Mutations in a nanobody designed against a putative pterin-4-alpha-carbinolamine dehydratase

Target, putative pterin-4-alpha-carbinolamine dehydratase: MDFTQKKCVSCEAGGDPLPDSEVQKNLASIPNWELDGKMIHREFEFQDFKDAMIFVNKVADLAESEGHHPDITIHWNKVRLDLWTHSMNGLSENDFIIASKIGKI

Starting nanobody (VHH), numbered sequentially along the chain: EVQLVESGGGLVQTGDSLRLSCAASGSTGRFSNAAWFRQAPGKQRELVARVGVFNTTKYADFAKVRFTISRDTAKQTVYLQMSSLRPEDTAVYYCAVAFGVRTYWGQGTQVTVSS

Co-folded model of the target and the binder:
């Protein structure tokens, strides 16, 4: 499935997270993201801090436009992004939509 | 243009070992995340193993004991050491490697394990 063609939708009402079988299916579409409990994450490495910050700001623009935001951790030239849906206490389709679009930045 | 070339596949017997290689060329970014996937006939592509930026590894349950992922950053190459191969390991094996943000896929290498 190509998640880059989808738009995030509000999950404020909550609900059940995606079942494990669907999570595993969706992970095949985003090969560098790792499942870690209730979250998926990916680590990125750049030439220097400035390049890392450019990437982070592009992620911020995307997240604002979609209304769904990763946790962002910056260690010099390395960035870790964690995605999950707090209102569902787990993973939603939005997490995979954002993850896929991040890979196109 | 980044290109990935898988090698090391082939026809082997049950119990044999193989080492798959995935060499990258044309990259101007830092070699970061890498993973191996496989796809058997009639099945969905599935993760075999991955190694992250901080050298942490993750393995599928079927691979945890028998397979080892590693990388050589200087050679921009990712390896999958496969031991104790079984007929159910028969599949096309694909590498996926990230340079910066972009992820690249190899064309795949066939591994066939006869009984």
């Amino acid at each position: 499935m190509d998640f880059t063609q989808k738009k995030c939708v509000s999950c404020e009402a909550g609900g059940d997270p995606l079942p494990d079988s669907e999570v595993q299916k969706n992970l095949a579409s985003i090969p560098n993201w790792e499942l870690d409990g209730k979250m998926i994450h990916r680590e990125f490495e750049f030439q220097d801090f400035k390049d890392a910050m450019i990437f982070v700001n592009k992620v911020a623009d995307l997240a604002e436009s979609e209304g769904h935001h990763p946790d962002i951790t910056i260690h010099w030239n390395k960035v870790r992004l964690d995605l999950w849906t707090h209102s569902m206490n787990g993973l939603s389709e939005n997490d995979f939509i954002i993850a896929s679009k991040i890979g196109k930045i | 243009e980044v290109q990935l070339v898988e090698s090391g596949g082939g026809l082997v017997q049950t119990g044999d070992s193989l080492r798959l290689s995935c060499a990258a060329s044309g990259s101007t970014g830092r070699f970061s995340n890498a993973a191996w996937f496989r796809q058997a006939p009639g099945k969905q592509r599935e993760l075999v193993a991955r190694v992250g930026v901080f050298n942490t590894t993750k393995y599928a349950d079927f691979a945890k004991v028998r397979f080892t992922i590693s990388r050589d950053t200087a050679k921009q190459t990712v390896y999958l050491q496969m031991s104790s191969l079984r007929p159910e390991d028969t599949a096309v094996y694909y590498c996926a490697v990230a340079f910066g943000v972009r992820t690249y896929w190899g064309q795949g290498t066939q591994v066939t394990v006869s009984s």

All structures, and all gains, losses and neutral effects described here, were computed rather than measured.

The first variant carried A98->D in CDR3, where the alanine only grazed target N32 and R42. It was predicted to bind far better than the starting design and became the template for further mutation. D98 formed a salt bridge with target R42, which also gained a hydrogen bond from binder T103. Pairing the arginine with a carboxylate probably outweighed the contacts lost elsewhere with target P31, N32 and W33.

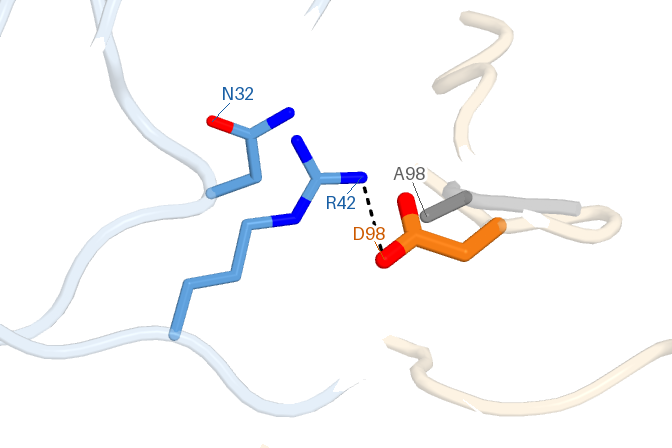
Binder A98->D beside target N32 and R42, with the old side chain gray, the new one orange and target residues blue. In every panel, a dashed line is a polar contact in that particular model; the text follows the consensus of the predictions, so the two can differ.

N33->T in CDR1 was combined with T103->R in CDR3. Binder N33 had hydrogen-bonded to the backbone of target E43, and T103 to target N32 and R42. The variant underperformed the template by a wide margin in silico and could not be placed reliably. An arginine near target R42 might have been repelled, but the mutations were not separated.

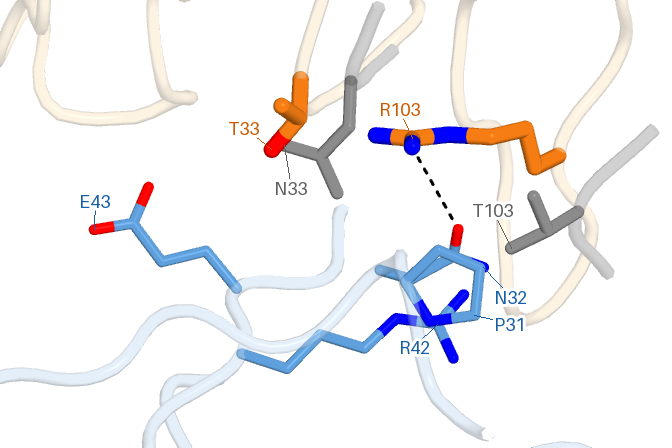
Binder T103->R and N33->T with target P31, N32, R42 and E43.

The next variant paired N33->L with F54->S in CDR2, where the phenylalanine lay against target E43 and K78. It was expected to reduce affinity greatly. L33 met target N32 but lacked the asparagine's hydrogen bond to the E43 backbone, while S54 hardly reached the ring's former partners. Either loss could have contributed, despite a new hydrogen bond from binder D98 to target N32.

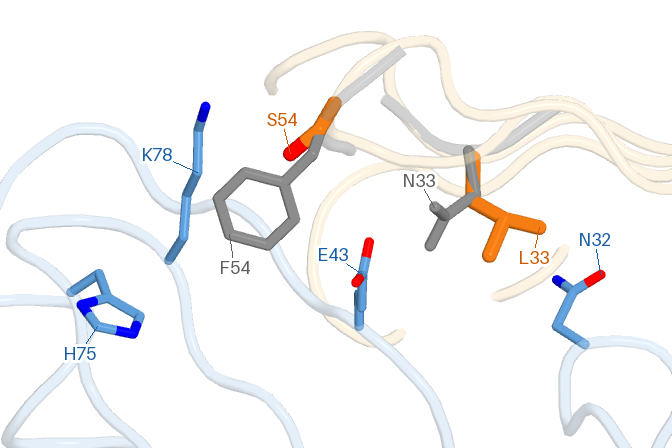
Binder F54->S and N33->L with target N32, E43, H75 and K78.

T28->N and R30->K both altered CDR1. T28 had no persistent partner, whereas R30 rested against target E45 and F46 and formed a salt bridge with E45. This variant outperformed the template in silico and replaced it. N28 stayed clear of the target, and K30 kept the packing without the salt bridge, so the contacts did not explain the gain.

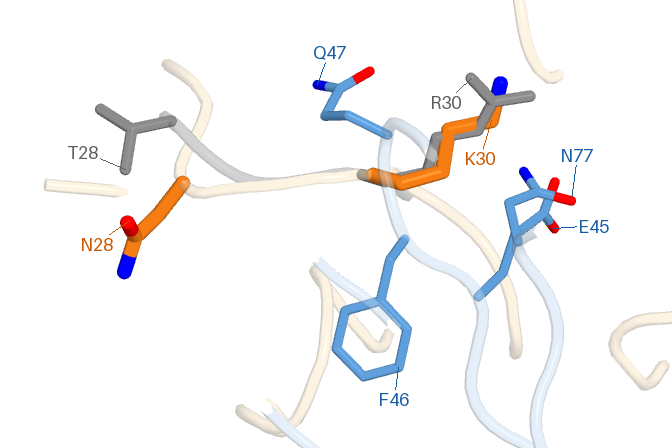
Binder R30->K and T28->N with target E45, F46, Q47 and N77.

F54->I and T103->G replaced the ring lying against target E43 and K78 and the hydroxyl bonded to target N32 and R42. Predicted binding was far worse, and no dependable complex emerged. Glycine has no side chain for those bonds and isoleucine lacks a flat aromatic face, so both were plausible causes.

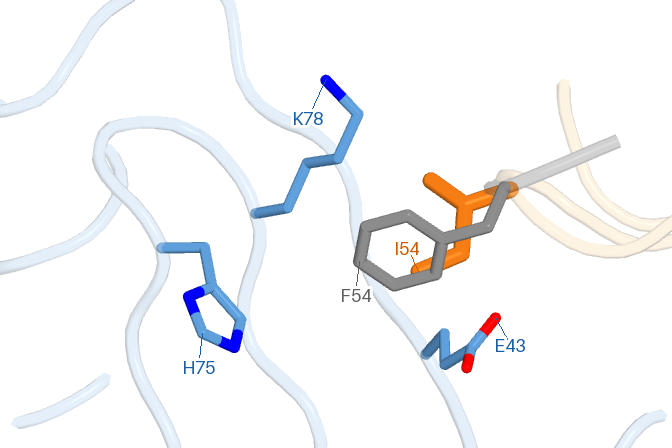
Binder F54->I with target E43, H75 and K78.

D98->S changed only the residue that formed a salt bridge with target R42. The mutation was expected to reduce affinity. Serine made only marginal contact with target N32 and R42, and binder K30 lost target F46. New packing elsewhere against target N32 and E45 apparently did not make up for the missing charge pair.

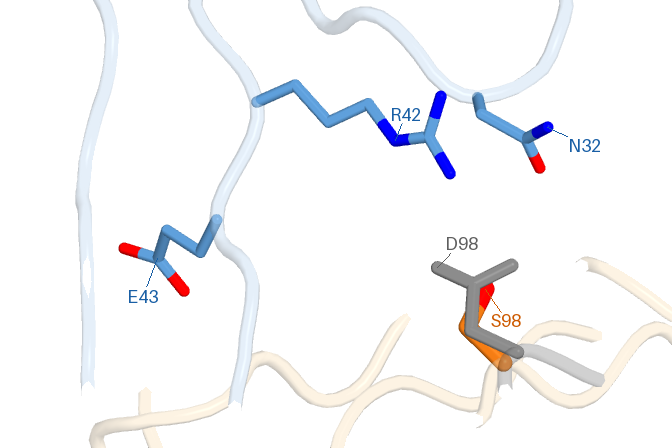
Binder D98->S with target N32, R42 and E43.

In CDR1, S32->G altered a residue that brushed target E45, and it was accompanied by F54->A at the contact with target E43 and K78. The pair underperformed in silico. G32 had no lasting partner, A54 scarcely reached target E43, and binder V53 lost target F44 and E45. Removing the ring may have loosened CDR2, although its effect was not isolated.

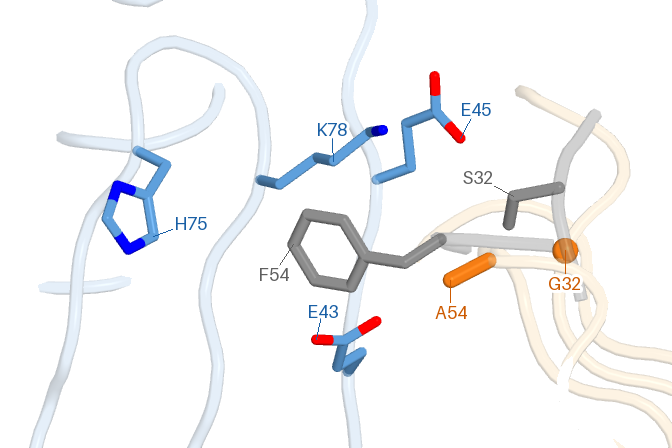
Binder F54->A and S32->G with target E43, E45, H75 and K78.

R50->L replaced the CDR2 arginine that hydrogen-bonded to the backbone of target P31. This variant was predicted to bind much worse. Leucine settled against target N32, and binder T103 lost its hydrogen bond to that residue while D98 gained one. The target's P31 loop probably needed a long hydrogen-bond donor that a hydrocarbon side chain could not replace.

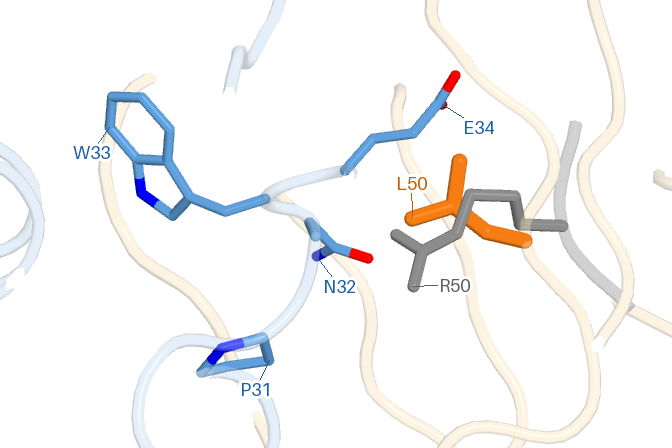
Binder R50->L with target P31, N32, W33 and E34.

K30->R was then combined with F54->V. The lysine had lain against target E45 and F46, and the phenylalanine against target E43 and K78. A large reduction in affinity was expected. R30 regained the salt bridge with target E45 and hydrogen-bonded to Q47 but lost F46, while V54 retained only target K78. The added polar bonds seemingly counted for less than the lost packing.

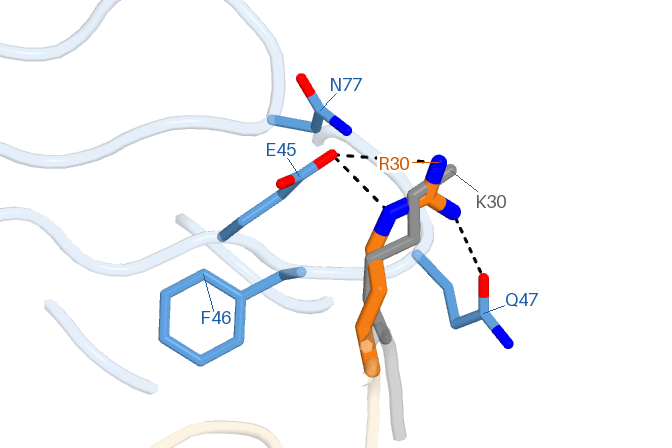
Binder K30->R with target E45, F46, Q47 and N77.

D98->Q put a longer, neutral amide in place of the salt-bridge partner of target R42. It strongly underperformed in silico, and its position on the target was uncertain. Together with the alanine and serine results, this suggested that the site needed a negative charge rather than polarity alone, although glutamine's length may also have mattered.

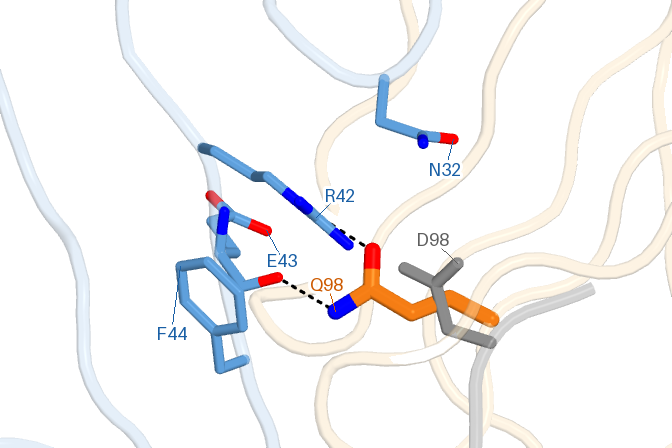
Binder D98->Q with target N32, R42, E43 and F44.

Another variant joined S32->G and N33->S with R102->P in CDR3. Binder S32 had skimmed target E45, N33 had hydrogen-bonded to the target E43 backbone, and R102 had no stable contact. The combination was expected to enhance affinity and became the template. G32, S33 and P102 only lightly touched target E45, E43 and R42, respectively, but binder R50 gained a salt bridge with target E34. Proline may have stiffened CDR3, though no single mutation could be credited. The N33 hydrogen bond appeared dispensable in this setting.

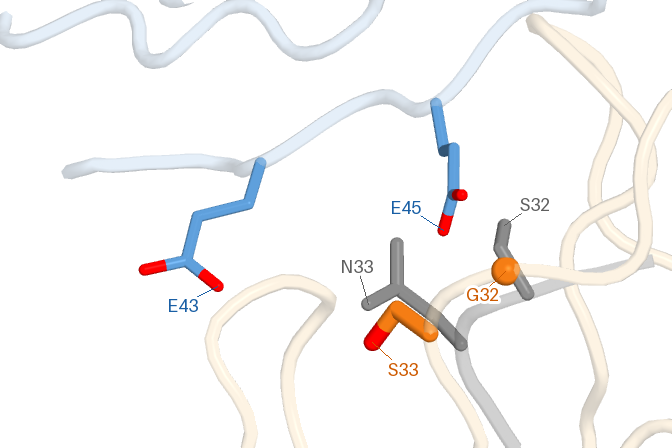
Binder N33->S and S32->G with target E43 and E45.

F31->L in CDR1 came with V53->I and T56->L in CDR2. F31 and T56 had grazed target E45 and E43, respectively, while V53 formed a backbone hydrogen bond to target E43 and nestled among E43, F44, E45 and K78. The variant was predicted to bind considerably worse. I53 kept the bond but lost target F44, L31 stayed peripheral and L56 had no regular partner. Binder K30 also lost target E45 and F46, and T103 its bond to target R42. Despite a new backbone bond between binder G100 and target E45, the loops seemed to fit less well.

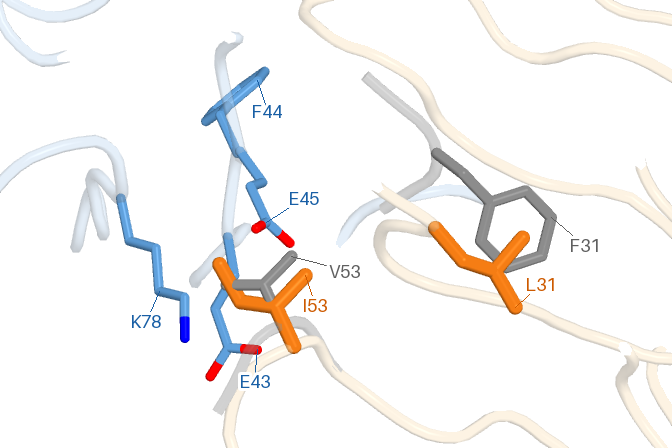
Binder V53->I and F31->L with target E43, F44, E45 and K78.

R50->Q was paired with V101->F in CDR3. R50 had engaged target P31, N32 and E34, while V101 bonded through its backbone to target R42 and sat among F44, F46, F55 and G103. This variant fell far below the template in silico, with no reliable binding mode. Glutamine could not supply the salt bridge, and phenylalanine may have been too large for the valine's hydrophobic site.

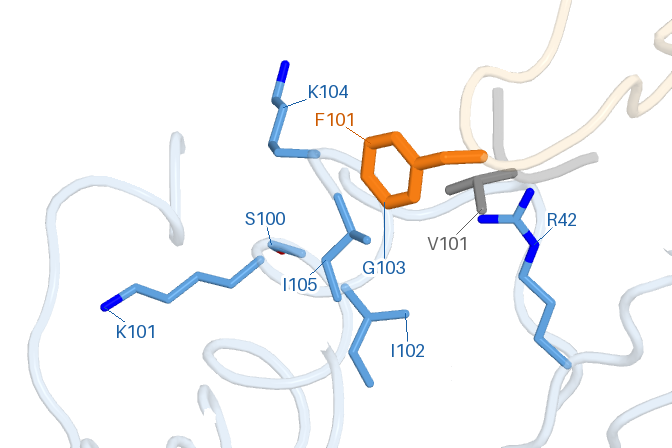
Binder V101->F, with the variant laid onto the template's pose, beside target R42 and S100 through I105.

G29->F and K30->R changed neighboring CDR1 residues. The glycine had just reached target Q47, and the lysine lay along target E45, F46 and Q47. Together they were predicted to weaken binding. F29 found no consistent partner, and R30 formed a salt bridge with target E45 but lost F46 and Q47. Broad packing again seemed more useful here than the charge pair, though losing glycine could also have strained the loop.

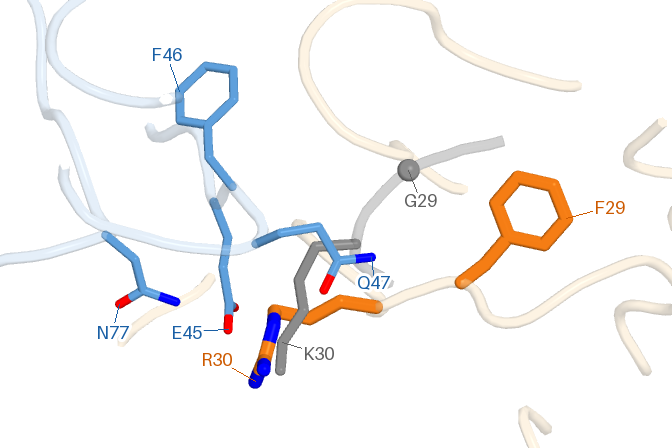
Binder K30->R and G29->F with target E45, F46, Q47 and N77.

K30->Y alone replaced the lysine spanning target E45, F46 and Q47. The variant underperformed in silico. Tyrosine retained target F46 and Q47 but not E45, suggesting that a flexible, positive side chain suited this partly acidic patch better than a neutral ring.

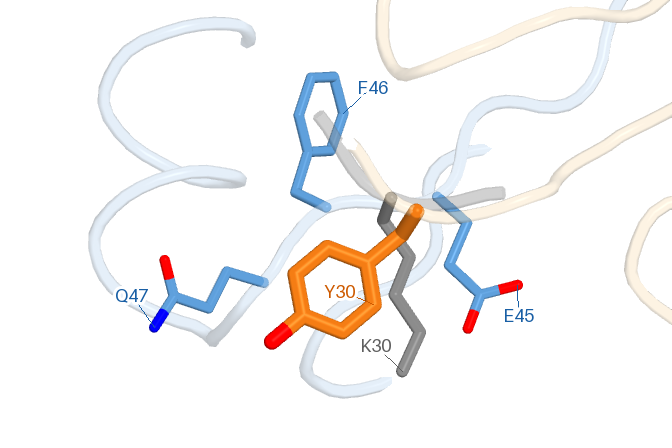
Binder K30->Y with target E45, F46 and Q47.

V53->L, F54->V and V101->N were introduced together. V53 had contacted target E43 through E45 and K78, F54 target E43, H75 and K78, and V101 the hydrophobic site around target F44, F46 and F55. Affinity was expected to drop sharply, and the complex could not be modelled with confidence. Placing a polar amide among phenylalanines was probably costly, but the CDR2 mutations could also have been responsible.

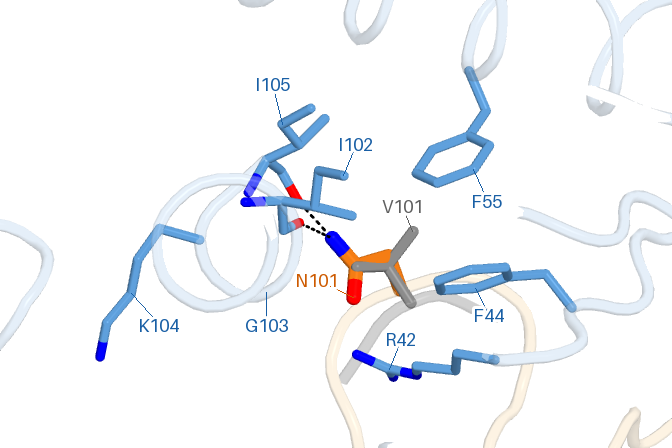
Binder V101->N with target R42, F44, F55 and I102 through I105.

G100->S added a side chain in CDR3 where glycine had loosely bordered target R42, F44, E45 and F46. Predicted binding was essentially unchanged. Serine hydrogen-bonded to the target E45 backbone and leaned against F46, gains perhaps offset by the cost of desolvating its hydroxyl. The template kept glycine.

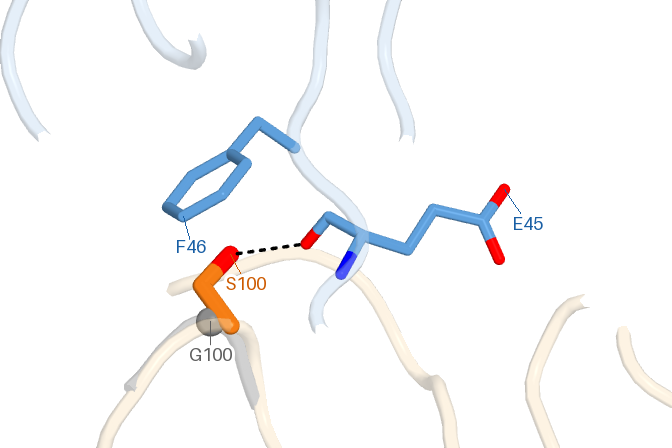
Binder G100->S with target E45 and F46.

G29->W, R50->Y and T103->D altered a slight contact with target Q47, the arginine's contacts with target P31, N32 and E34, and the threonine's hydrogen bonds to target N32 and R42. The variant was predicted to bind far worse and gave no trustworthy complex. Losing the arginine was a likely contributor, given the leucine result, but the other mutations were not tested alone.

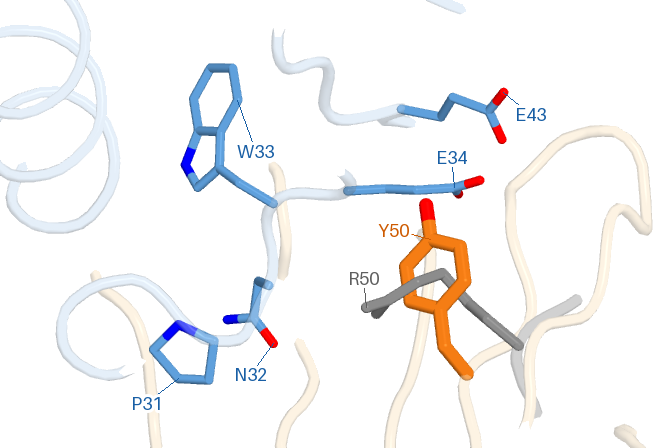
Binder R50->Y with target P31, N32, W33, E34 and E43.

G52->T enlarged a CDR2 residue that was only just in contact with target E43. It was expected to reduce affinity. Threonine added no real contact, and the hydrogen bonds from the binder V53 backbone to target E43 and from binder K58 to the target L35 backbone disappeared. The branched side chain probably displaced CDR2 from these target strands.

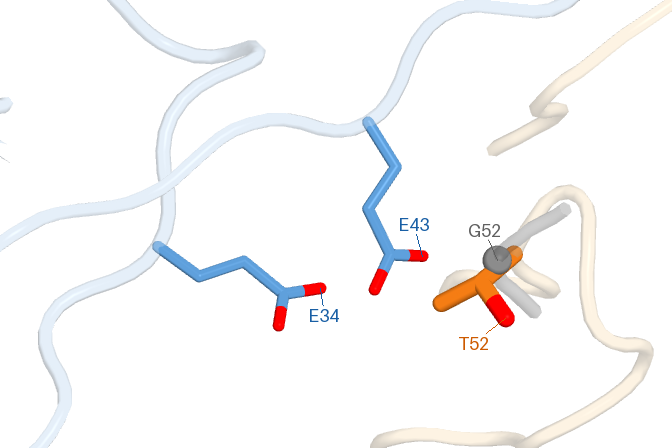
Binder G52->T with target E34 and E43.

The best design carried T28->N, R30->K, S32->G, N33->S, A98->D and R102->P. It far outperformed the starting nanobody in silico, and its interface was predicted with confidence.

Final sequence: EVQLVESGGGLVQTGDSLRLSCAASGSNGKFGSAAWFRQAPGKQRELVARVGVFNTTKYADFAKVRFTISRDTAKQTVYLQMSSLRPEDTAVYYCAVDFGVPTYWGQGTQVTVSS

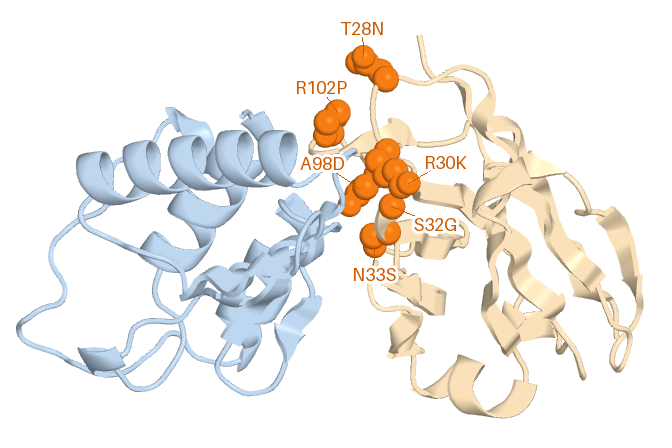
The final complex, with the target pale blue, the binder pale orange and side chains that differ from the start as orange spheres.

The predictions favored a binder that engaged the target's R42 to E45 strand and its P31 to L35 segment with complementary charges and close packing. Single mutations gave the clearest evidence: aspartate at binder position 98 to pair with target R42, arginine at 50 to reach target P31 and E34, lysine at 30 along target E45 to Q47, and glycine at 52 to preserve the CDR2 hydrogen bonds. Neutral residues at 98, leucine at 50, tyrosine at 30 and threonine at 52 were disfavored, while position 100 tolerated serine.

Combined mutations suggested, less firmly, keeping the binder's aromatic F54 against target E43, H75 and K78, compact hydrophobic valines at 53 and 101 beside target F44, and the T103 hydroxyl for target N32 and R42. Binder K58 against target E34 and L35, and framework F37 and W105 against target P31, completed the modelled interface but were never varied. Overall, the predictions argued against trading these contacts for added bulk or an extra polar bond.